# Substitutions in a nanobody designed against an EthD domain-containing protein

The target was an EthD domain-containing protein from the Terrabacteria group.

Target sequence: MIKYIALYRKPADAEAFDEAYFASHLPIAAKTPGLLRAEVAKVSRVFVPGFLGEQEPHLVAEMYFESEQALKAAFASPEWQAAGANLTEIGGMDLVAMFAAEVVEG

Starting nanobody, numbered sequentially: QVQLVESGGGLVQAGDSLRLACAASGITRSLLTMGWFRQAPGKEREYIARIDTRAGDTYYADSVKGRYTISRDNAKNTAYLQMNSLKPEDTANYYCAAARAIVTVDDEGYYDYWGQGTQVTVSS

Here is the predicted structure of the unmutated complex.
């Protein structure tokens, strides 16, 4: 099982960004083929300030796929491209660090 | 932390309609998916429908498509299942489920919270 992880830095207007994220971005991203589950958490505390750079983390999205092959197919999909375009539209592309991780032991 | 309570079950005749409600309480703002499953005696629990709580997008199992409608009242944190053209095969215990995530699959293992169920019995 593979996780796609999006880590968003704090936007200038966090309330407006969060509203657009949950109302428009997340529903568009949820149409991505091969997606099993998408979890979103708001960062409540940063224990080591500055470690991730000057802008502190704000929001973390985790998207689950069955395999690397499923994740690659998802990245090639028009649904994924639509999610990326929407993320740019709401200002999230300037805030995001993205990476994949393999789920260990379960 | 989250509790789900189903209501609206009962005994009806084939061809009748019935509306189930699932009231969510506790820390419900982060519930992103609500859904319905059912279990007939001696069978595995079966996916019925789910709704995205923000966008309102709905999804249905083939067995109920066109007959059932899922909806949500965000102000009341309540999901509804409108069941039309009921058949004896629809007789089951109906369970509400919810997740703190977007769930895109029919697998009950991806849901975090479960109600205790409400019985629907459809007589011929």
């Amino acid at each position: 099982m593979i996780k796609y992880i999006a880590l968003y830095r704090k936007p200038a207007d966090a309330e407006a960004f969060d509203e657009a994220y949950f109302a428009s971005h997340l529903p568009i991203a949820a149409k991505t083929p091969g997606l099993l589950r998408a979890e979103v958490a708001k960062v409540s505390r940063v224990f080591v300030p500055g470690f991730l750079g000057e802008q502190e983390p704000h929001l973390v999205a985790e998207m689950y796929f069955e395999s690397e092959q499923a994740l690659k197919a998802a990245f090639a999909s028009p649904e994924w491209q639509a999610a990326g375009a929407n993320l740019t539209e709401i200002g999230g592309m300037d805030l995001v660090a993205m990476f994949a991780a393999e789920v260990v032991e379960g | 932390q989250v509790q789900l309570v189903e209501s609206g079950g009962g005994l009806v005749q084939a061809g009748d309609s019935l509306r189930l409600a699932c009231a969510a309480s506790g820390i419900t703002r982060s519930l992103l998916t609500m859904g319905w499953f059912r279990q007939a005696p001696g069978k595995e629990r079966e996916y019925i429908a789910r709704i995205d709580t923000r966008a309102g997008d709905t999804y249905y199992a083939d067995s109920v498509k066109g007959r059932y409608t899922i909806s949500r009242d965000n102000a009341k944190n309540t999901a509804y299942l409108q069941m039309n053209s009921l058949k004896p095969e629809d007789t089951a215990n109906y369970y509400c489920a919810a997740a703190r995530a977007i769930v895109t699959v029919d697998d009950e293992g991806y849901y975090d919270y479960w109600g205790q169920g409400t019985q629907v019995t459809v007589s011929s």

All structures and binding outcomes here were computed, and none was measured.

## 1. A55S

The binder's Ala55, in CDR2, rested against the target's Pro27. According to the structural model, A55S left binding about the same, and the starting design remained the incumbent. Serine kept the contact, probably because it is only a hydroxyl larger.

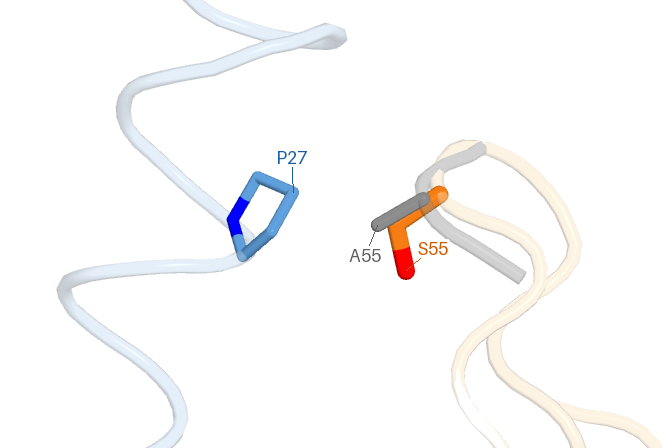
A55S beside the target's Pro27, with the old side chain gray, the new one orange and target residues blue. Throughout, dashed lines are the polar contacts of just the one model drawn; some don't hold up in repeat predictions, and the text doesn't count them.

## 2. V105W

The binder's Val105, in CDR3, lay against the target's Leu36. V105W was predicted to hurt binding badly. The mutant could not be placed reliably on the target, perhaps because an indole ring was too bulky for valine's spot.

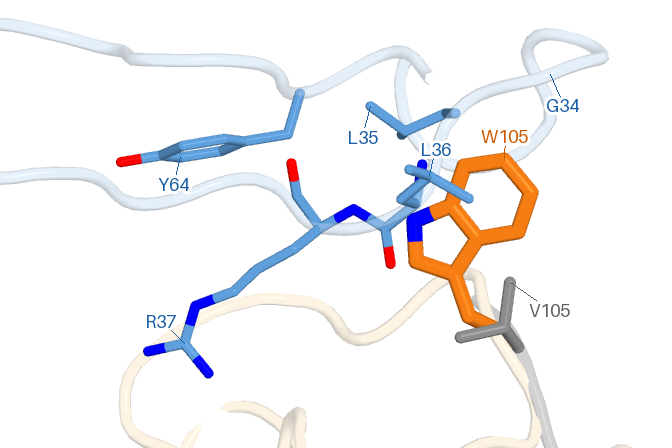
V105W overlaid on the earlier pose, near the target's Leu35, Leu36 and Arg37.

## 3. D52L/R54I/V105W

In the binder's CDR2, Asp52 had no consistent partner and Arg54 leaned on the target's Phe22; Val105 met the target's Leu36. D52L/R54I/V105W was a large predicted loss, with no dependable binding geometry. V105W had done as much alone, so little could be learned about its companions.

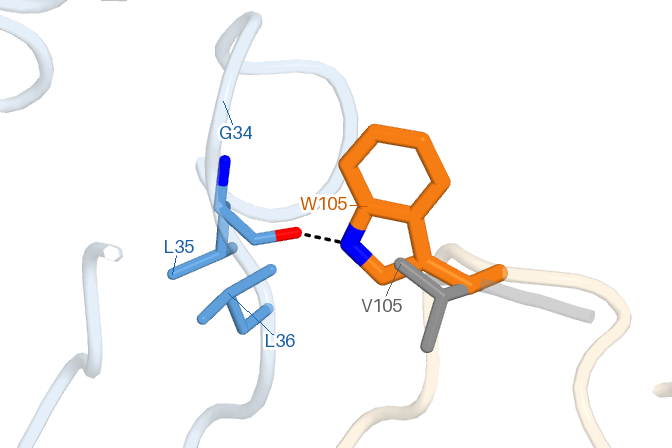
V105W near the target's Gly34, Leu35 and Leu36.

## 4. T104W

The binder's Thr104, in CDR3, touched the target's Leu35, hydrogen-bonded to the backbone of Leu35 and Leu36, and paired its own backbone with Leu36. After T104W, the binder was expected to hold on far more loosely than the incumbent. Its placement became uncertain. Tryptophan lacks threonine's hydroxyl and probably crowded this close approach between the chains.

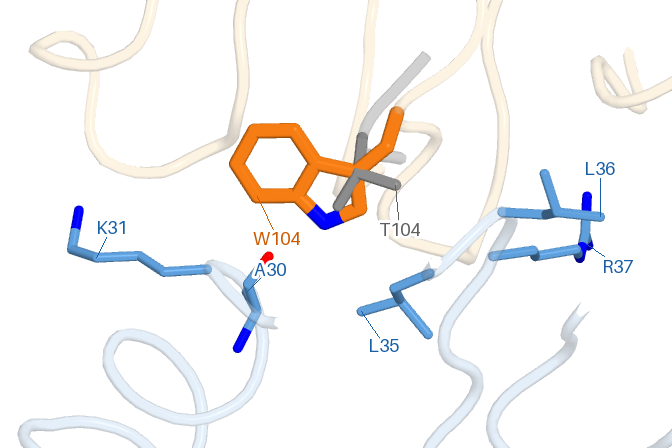
T104W near the target's Ala30, Lys31, Leu35 and Leu36.

## 5. R54Y/Y59I/I102L

The binder's Arg54 met the target's Phe22, and Tyr59, also in CDR2, grazed Lys31. Ile102, in CDR3, nestled against the target's helical Leu26 and Ala30 and shared a backbone hydrogen bond with Ala38 on a strand. Relative to the incumbent, R54Y/Y59I/I102L strongly disfavored complex formation in the model. No clear arrangement emerged. Leucine's different branching might matter, but the three substitutions could not be separated.

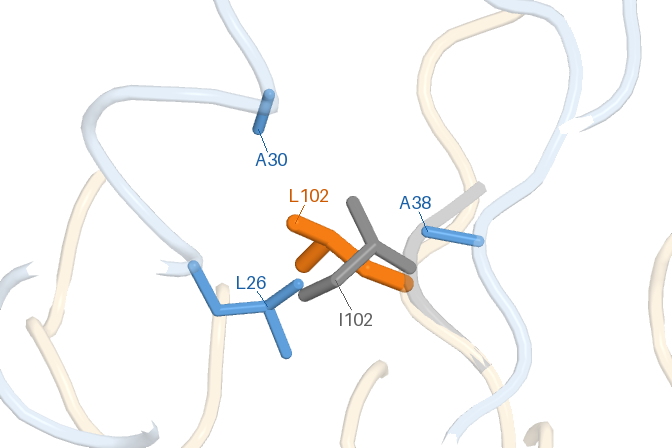
I102L beside the target's Leu26, Ala30 and Ala38.

## 6. Y110D

The binder's Tyr110, in CDR3, covered the target's Leu36 and Arg37 and hydrogen-bonded to Arg37 through its backbone. What Y110D did was reduce predicted binding. The docking became unreliable, suggesting that a negative charge near arginine could not replace the ring's broad contact surface.

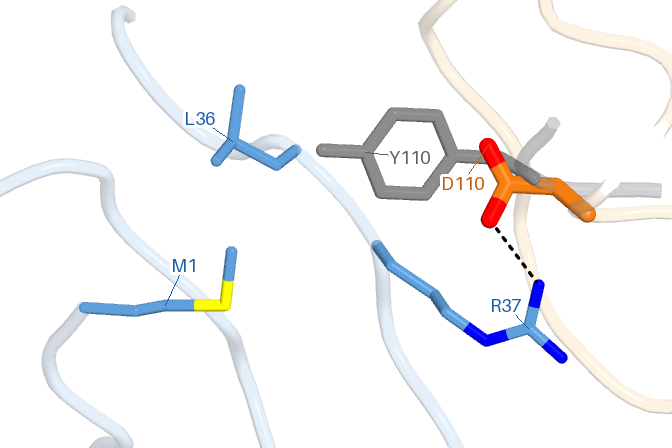
Y110D near the target's Met1, Leu36 and Arg37.

## 7. I102M/V103Y/T104V

In the binder's CDR3, Ile102 contacted the target's Leu26, Ala30 and Ala38, Val103 brushed Leu36 and Arg37, and Thr104 bonded to Leu35 and Leu36. According to the model, I102M/V103Y/T104V greatly decreased binding, leaving no trustworthy complex. Valine resembles threonine in shape but lacks its hydroxyl, one possible cause among the three changes.

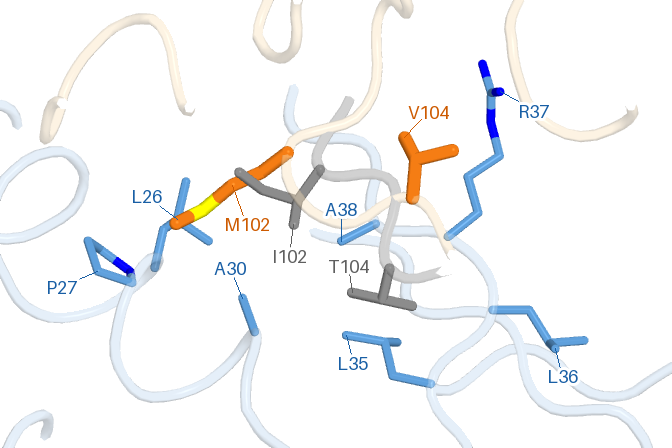
I102M and T104V near the target's Leu26, Ala30, Leu35, Leu36 and Ala38.

## 8. D57S/Y59R/I102H

The binder's Asp57, in CDR2, formed a salt bridge with the target's Lys31, which Tyr59 skimmed, while Ile102 lay on Leu26 and Ala30. D57S/Y59R/I102H hurt predicted binding severely, and the binder's position was unresolved. Removing an acid, adding a positive charge near lysine and putting a polar ring on a nonpolar patch could each have contributed.

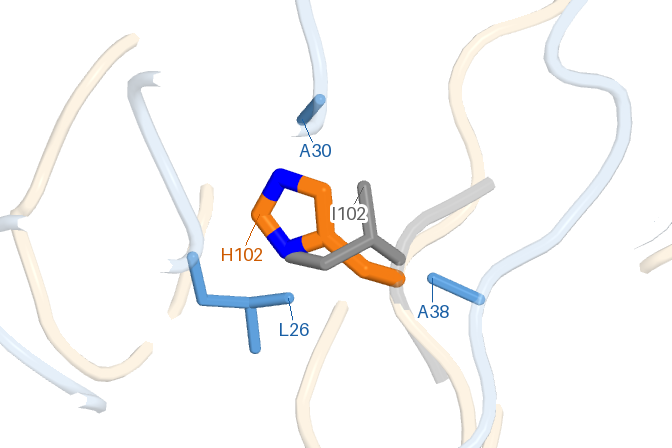
I102H beside the target's Leu26, Ala30 and Ala38.

## 9. R54W/A101I/Y110W

The binder's Arg54 touched the target's Phe22; in CDR3, Ala101 sat against Arg37 and Glu39, and Tyr110 against Leu36 and Arg37. R54W/A101I/Y110W amounted to a heavy loss in computed binding, with no convincing fit. All three side chains grew, so crowding was plausible, though its location was unknown.

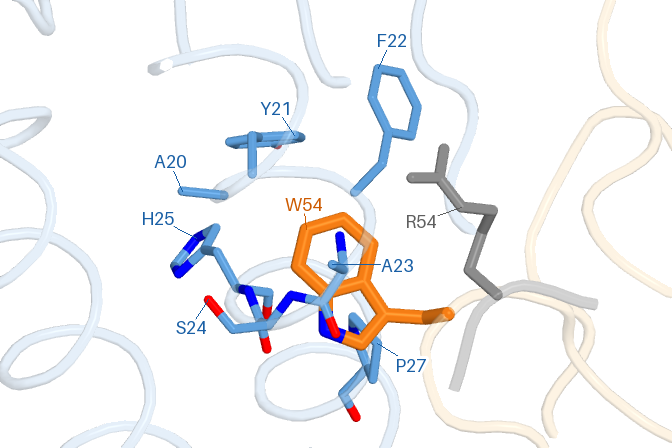
R54W overlaid on the earlier pose, near the target's Phe22, Ala23 and Pro27.

## 10. D112R

The binder's Asp112, in CDR3, made a salt bridge with the target's Arg37. After D112R, the predicted grip was much looser than the incumbent's. No reliable complex was found, probably because the substitution turned attraction to Arg37 into repulsion.

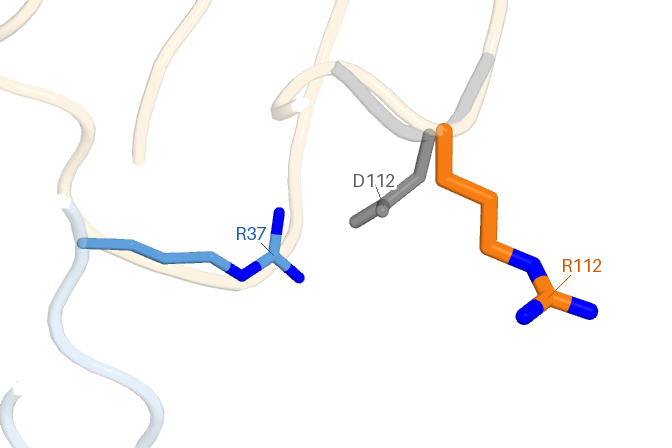
D112R overlaid on the earlier pose, beside the target's Arg37.

## 11. D57E/I102K/V103I

The binder's Asp57 paired with the target's Lys31, Ile102 lay on Leu26 and Ala30, and Val103 lightly touched Leu36 and Arg37. Relative to the incumbent, D57E/I102K/V103I was predicted to disfavor the complex strongly, and the docking was uncertain. Two substitutions were conservative, making the charged Lys102 on a nonpolar surface the main suspect, though an unproven one.

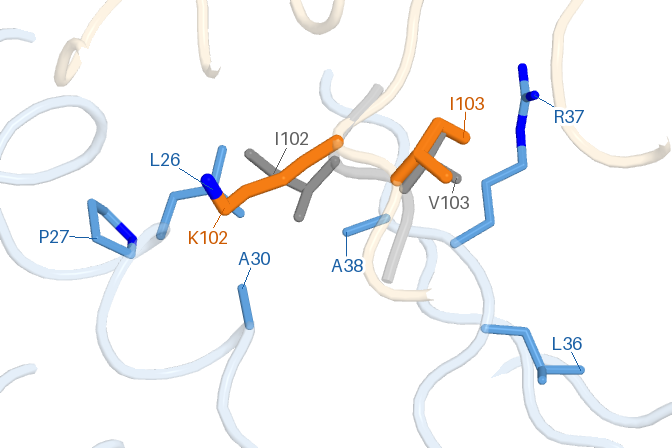
I102K and V103I near the target's Leu26, Ala30, Leu36 and Arg37.

## 12. D52W

The binder's Asp52, in CDR2, made no lasting contact with the target. What D52W did was greatly boost predicted binding, and this mutant became the incumbent. Trp52 settled against the target's Pro27 and Ala30. Aromatic rings pack well against proline, and the indole probably covered nonpolar helix surface that the short, charged aspartate had left unused.

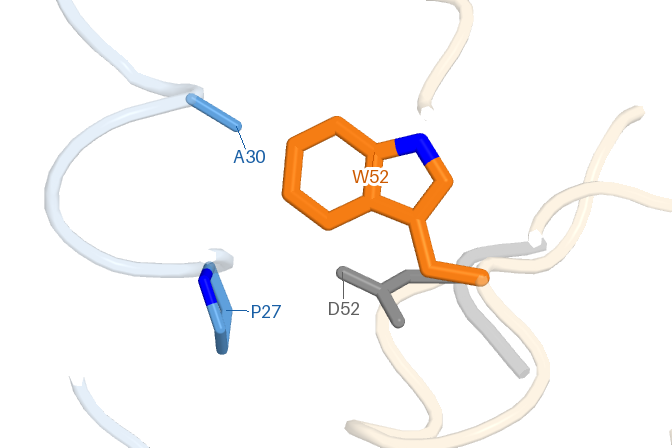
D52W beside the target's Pro27 and Ala30.

## 13. V105W

With Trp52 now in place, the binder's Val105 still rested on the target's Leu36. According to the model, V105W sharply decreased binding. This time the complex could be modelled, and Trp105 only grazed Leu36. The larger side chain made less contact, suggesting that fit mattered more than size here.

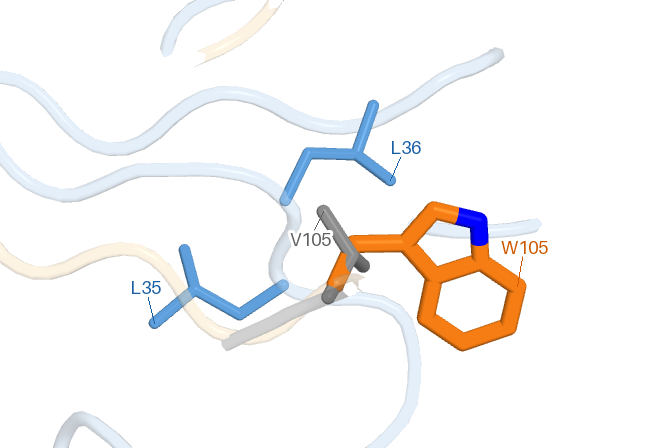
V105W beside the target's Leu35 and Leu36.

## 14. D57K

The binder's Asp57 was still salt-bridged to the target's Lys31. D57K was computed to hurt binding considerably. Lys57 put a positive charge close to Lys31, and the binder's Thr104 lost a contact it had with the target's Ala30. Repulsion probably replaced attraction and disturbed the neighboring fit.

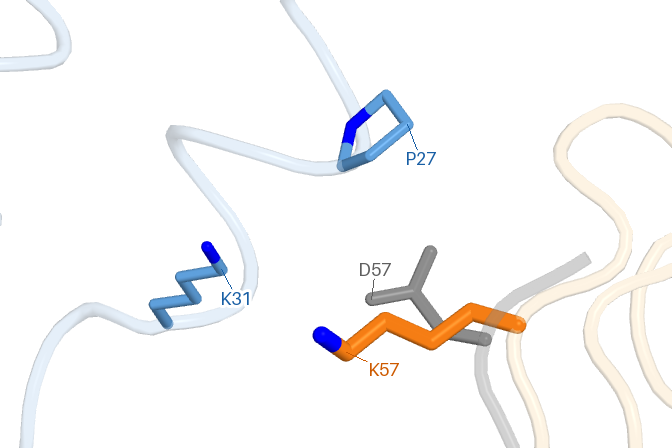
D57K near the target's Pro27 and Lys31.

## 15. I102P/V103A/Y110Q

The binder's Ile102 touched the target's Leu26 and bonded to the Ala38 backbone, Val103 brushed Leu36, and Tyr110 covered Leu36 and Arg37. I102P/V103A/Y110Q was a major predicted loss, with no well-defined placement. Proline constrains the backbone and cannot donate a hydrogen bond, while the other substitutions removed nonpolar surface; any of these could have mattered.

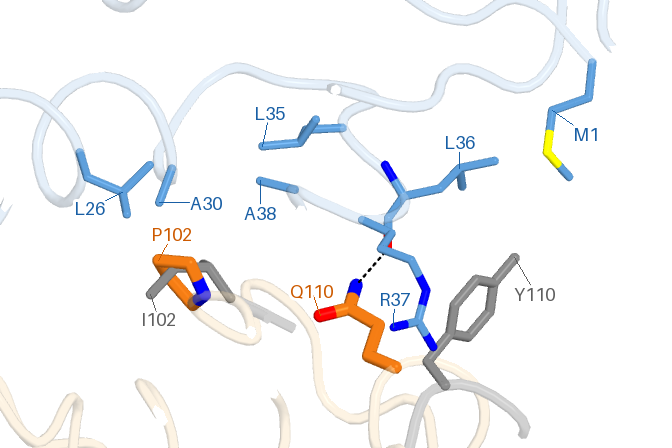
I102P and Y110Q near the target's Leu26, Leu36, Arg37 and Ala38.

## 16. R29S/A55S/E108G

The binder's Arg29 in CDR1 and Glu108 in CDR3 had no regular partners on the target, while Ala55 touched Pro27. After R29S/A55S/E108G, the binder was predicted to hold on more tightly, and this mutant became the incumbent, retaining Trp52.

Ser55 kept the Pro27 contact, Ser29 and Gly108 stayed out of steady contact, and Trp52 now also reached the target's Lys31. A subtle adjustment of the loops was possible, but the contacts did not reveal which substitution helped. A55S alone had been neutral in the starting design.

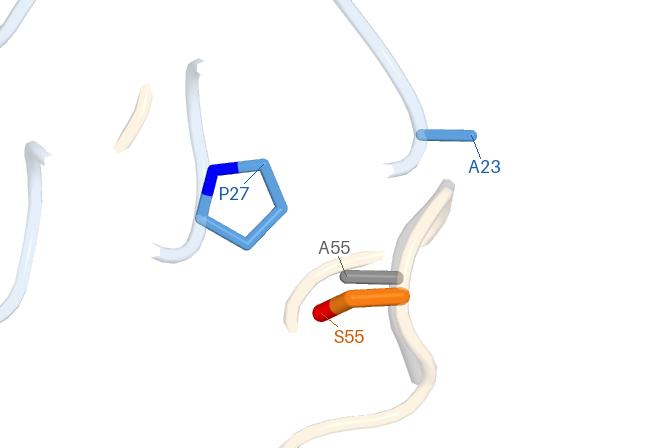
A55S near the target's Ala23 and Pro27.

## 17. T104R

The binder's Thr104 fitted against the target's Ala30 and Leu35 and hydrogen-bonded to the backbone of Leu35 and Leu36. Relative to the incumbent, T104R strongly disfavored the modelled complex. Arg104 kept the backbone pairing with Leu36 but lost the packing and threonine's other bonds, bonding instead to the backbone of Ala30 and Lys31. The new bonds apparently could not replace the snug fit of a short polar side chain.

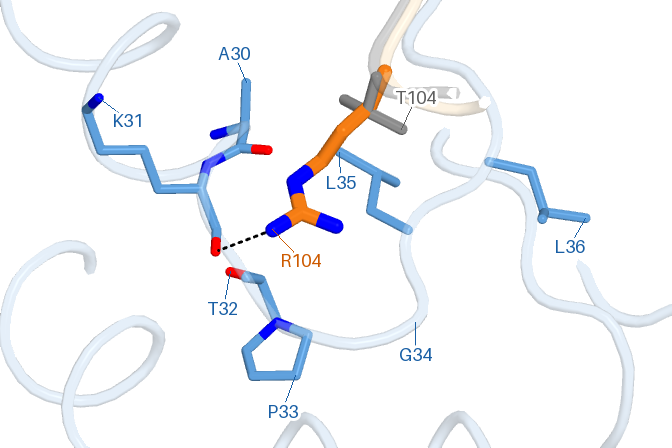
T104R near the target's Ala30, Lys31, Leu35 and Leu36.

## 18. D57Q/A99E/I102F

The binder's Asp57 paired with the target's Lys31; in CDR3, Ala99 just reached Arg37, and Ile102 contacted Leu26 and Ala38. What D57Q/A99E/I102F did was greatly reduce expected binding, leaving the orientation in doubt. Losing the salt bridge or enlarging the two CDR3 residues could have outweighed any attraction between Glu99 and Arg37.

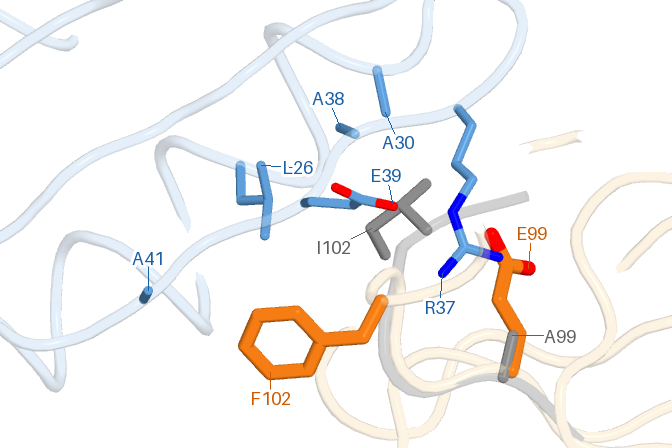
I102F and A99E overlaid on the earlier pose, near the target's Leu26, Ala30, Arg37 and Ala38.

## 19. L32S

The binder's Leu32, in CDR1, lay against the target's Phe22. According to the model, L32S markedly decreased binding. Ser32 made no steady contact, Trp52 lost the target's Lys31, and Arg54 lost a salt bridge it had with the target's Glu19. The binder's Arg100 also came close to the like-charged Arg37 of the target. Leucine probably both covered Phe22 and helped position the neighboring loops.

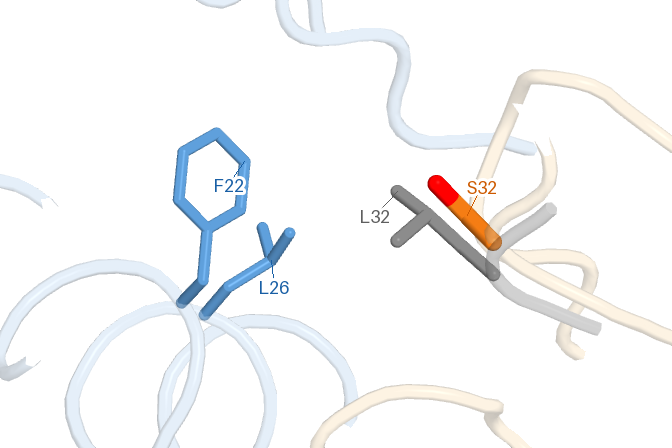
L32S near the target's Phe22 and Leu26.

## The final design

The best design was mutant 16, carrying R29S/D52W/A55S/E108G. It was predicted to bind far better than the starting nanobody, with a confidently modelled interface.

Final sequence: QVQLVESGGGLVQAGDSLRLACAASGITSSLLTMGWFRQAPGKEREYIARIWTRSGDTYYADSVKGRYTISRDNAKNTAYLQMNSLKPEDTANYYCAAARAIVTVDDGGYYDYWGQGTQVTVSS

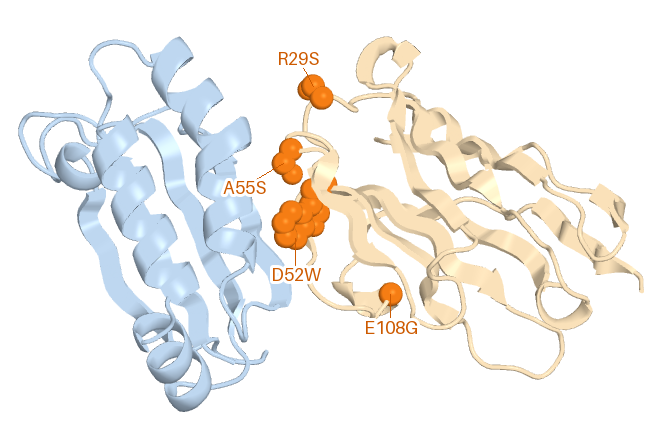
The final complex, with the target pale blue, the binder pale orange and side chains differing from the start as orange spheres.

## What this target wants from a binder

Along the target's helical surface, the predictions favored nonpolar cover: the binder's Leu32 on Phe22 and, most clearly, Trp52 across Pro27, Ala30 and Lys31. Either alanine or serine suited binder position 55 beside Pro27. The binder's Arg54 touched Phe22 and paired with Glu19, but was never changed alone.

Along the target's loop and strand from Leu35 to Glu39, they favored a closely fitted CDR3, with a short, hydrogen-bonding Thr104, a compact Val105 and an aromatic Tyr110. The binder's Ala101 met Arg37 and Glu39, while Ile102 joined Leu26 to a backbone bond with Ala38. Every mutant altering either residue fared much worse, but always alongside other substitutions, so their individual requirements remained uncertain.

The predictions also favored acids at binder positions 57 and 112, facing the target's Lys31 and Arg37. They argued against reversing those charges, putting bulky side chains at 104 or 105, or trading Leu32 or Tyr110 for small polar residues. The largest predicted gain came from giving an idle position a side chain that reached nonpolar target surface.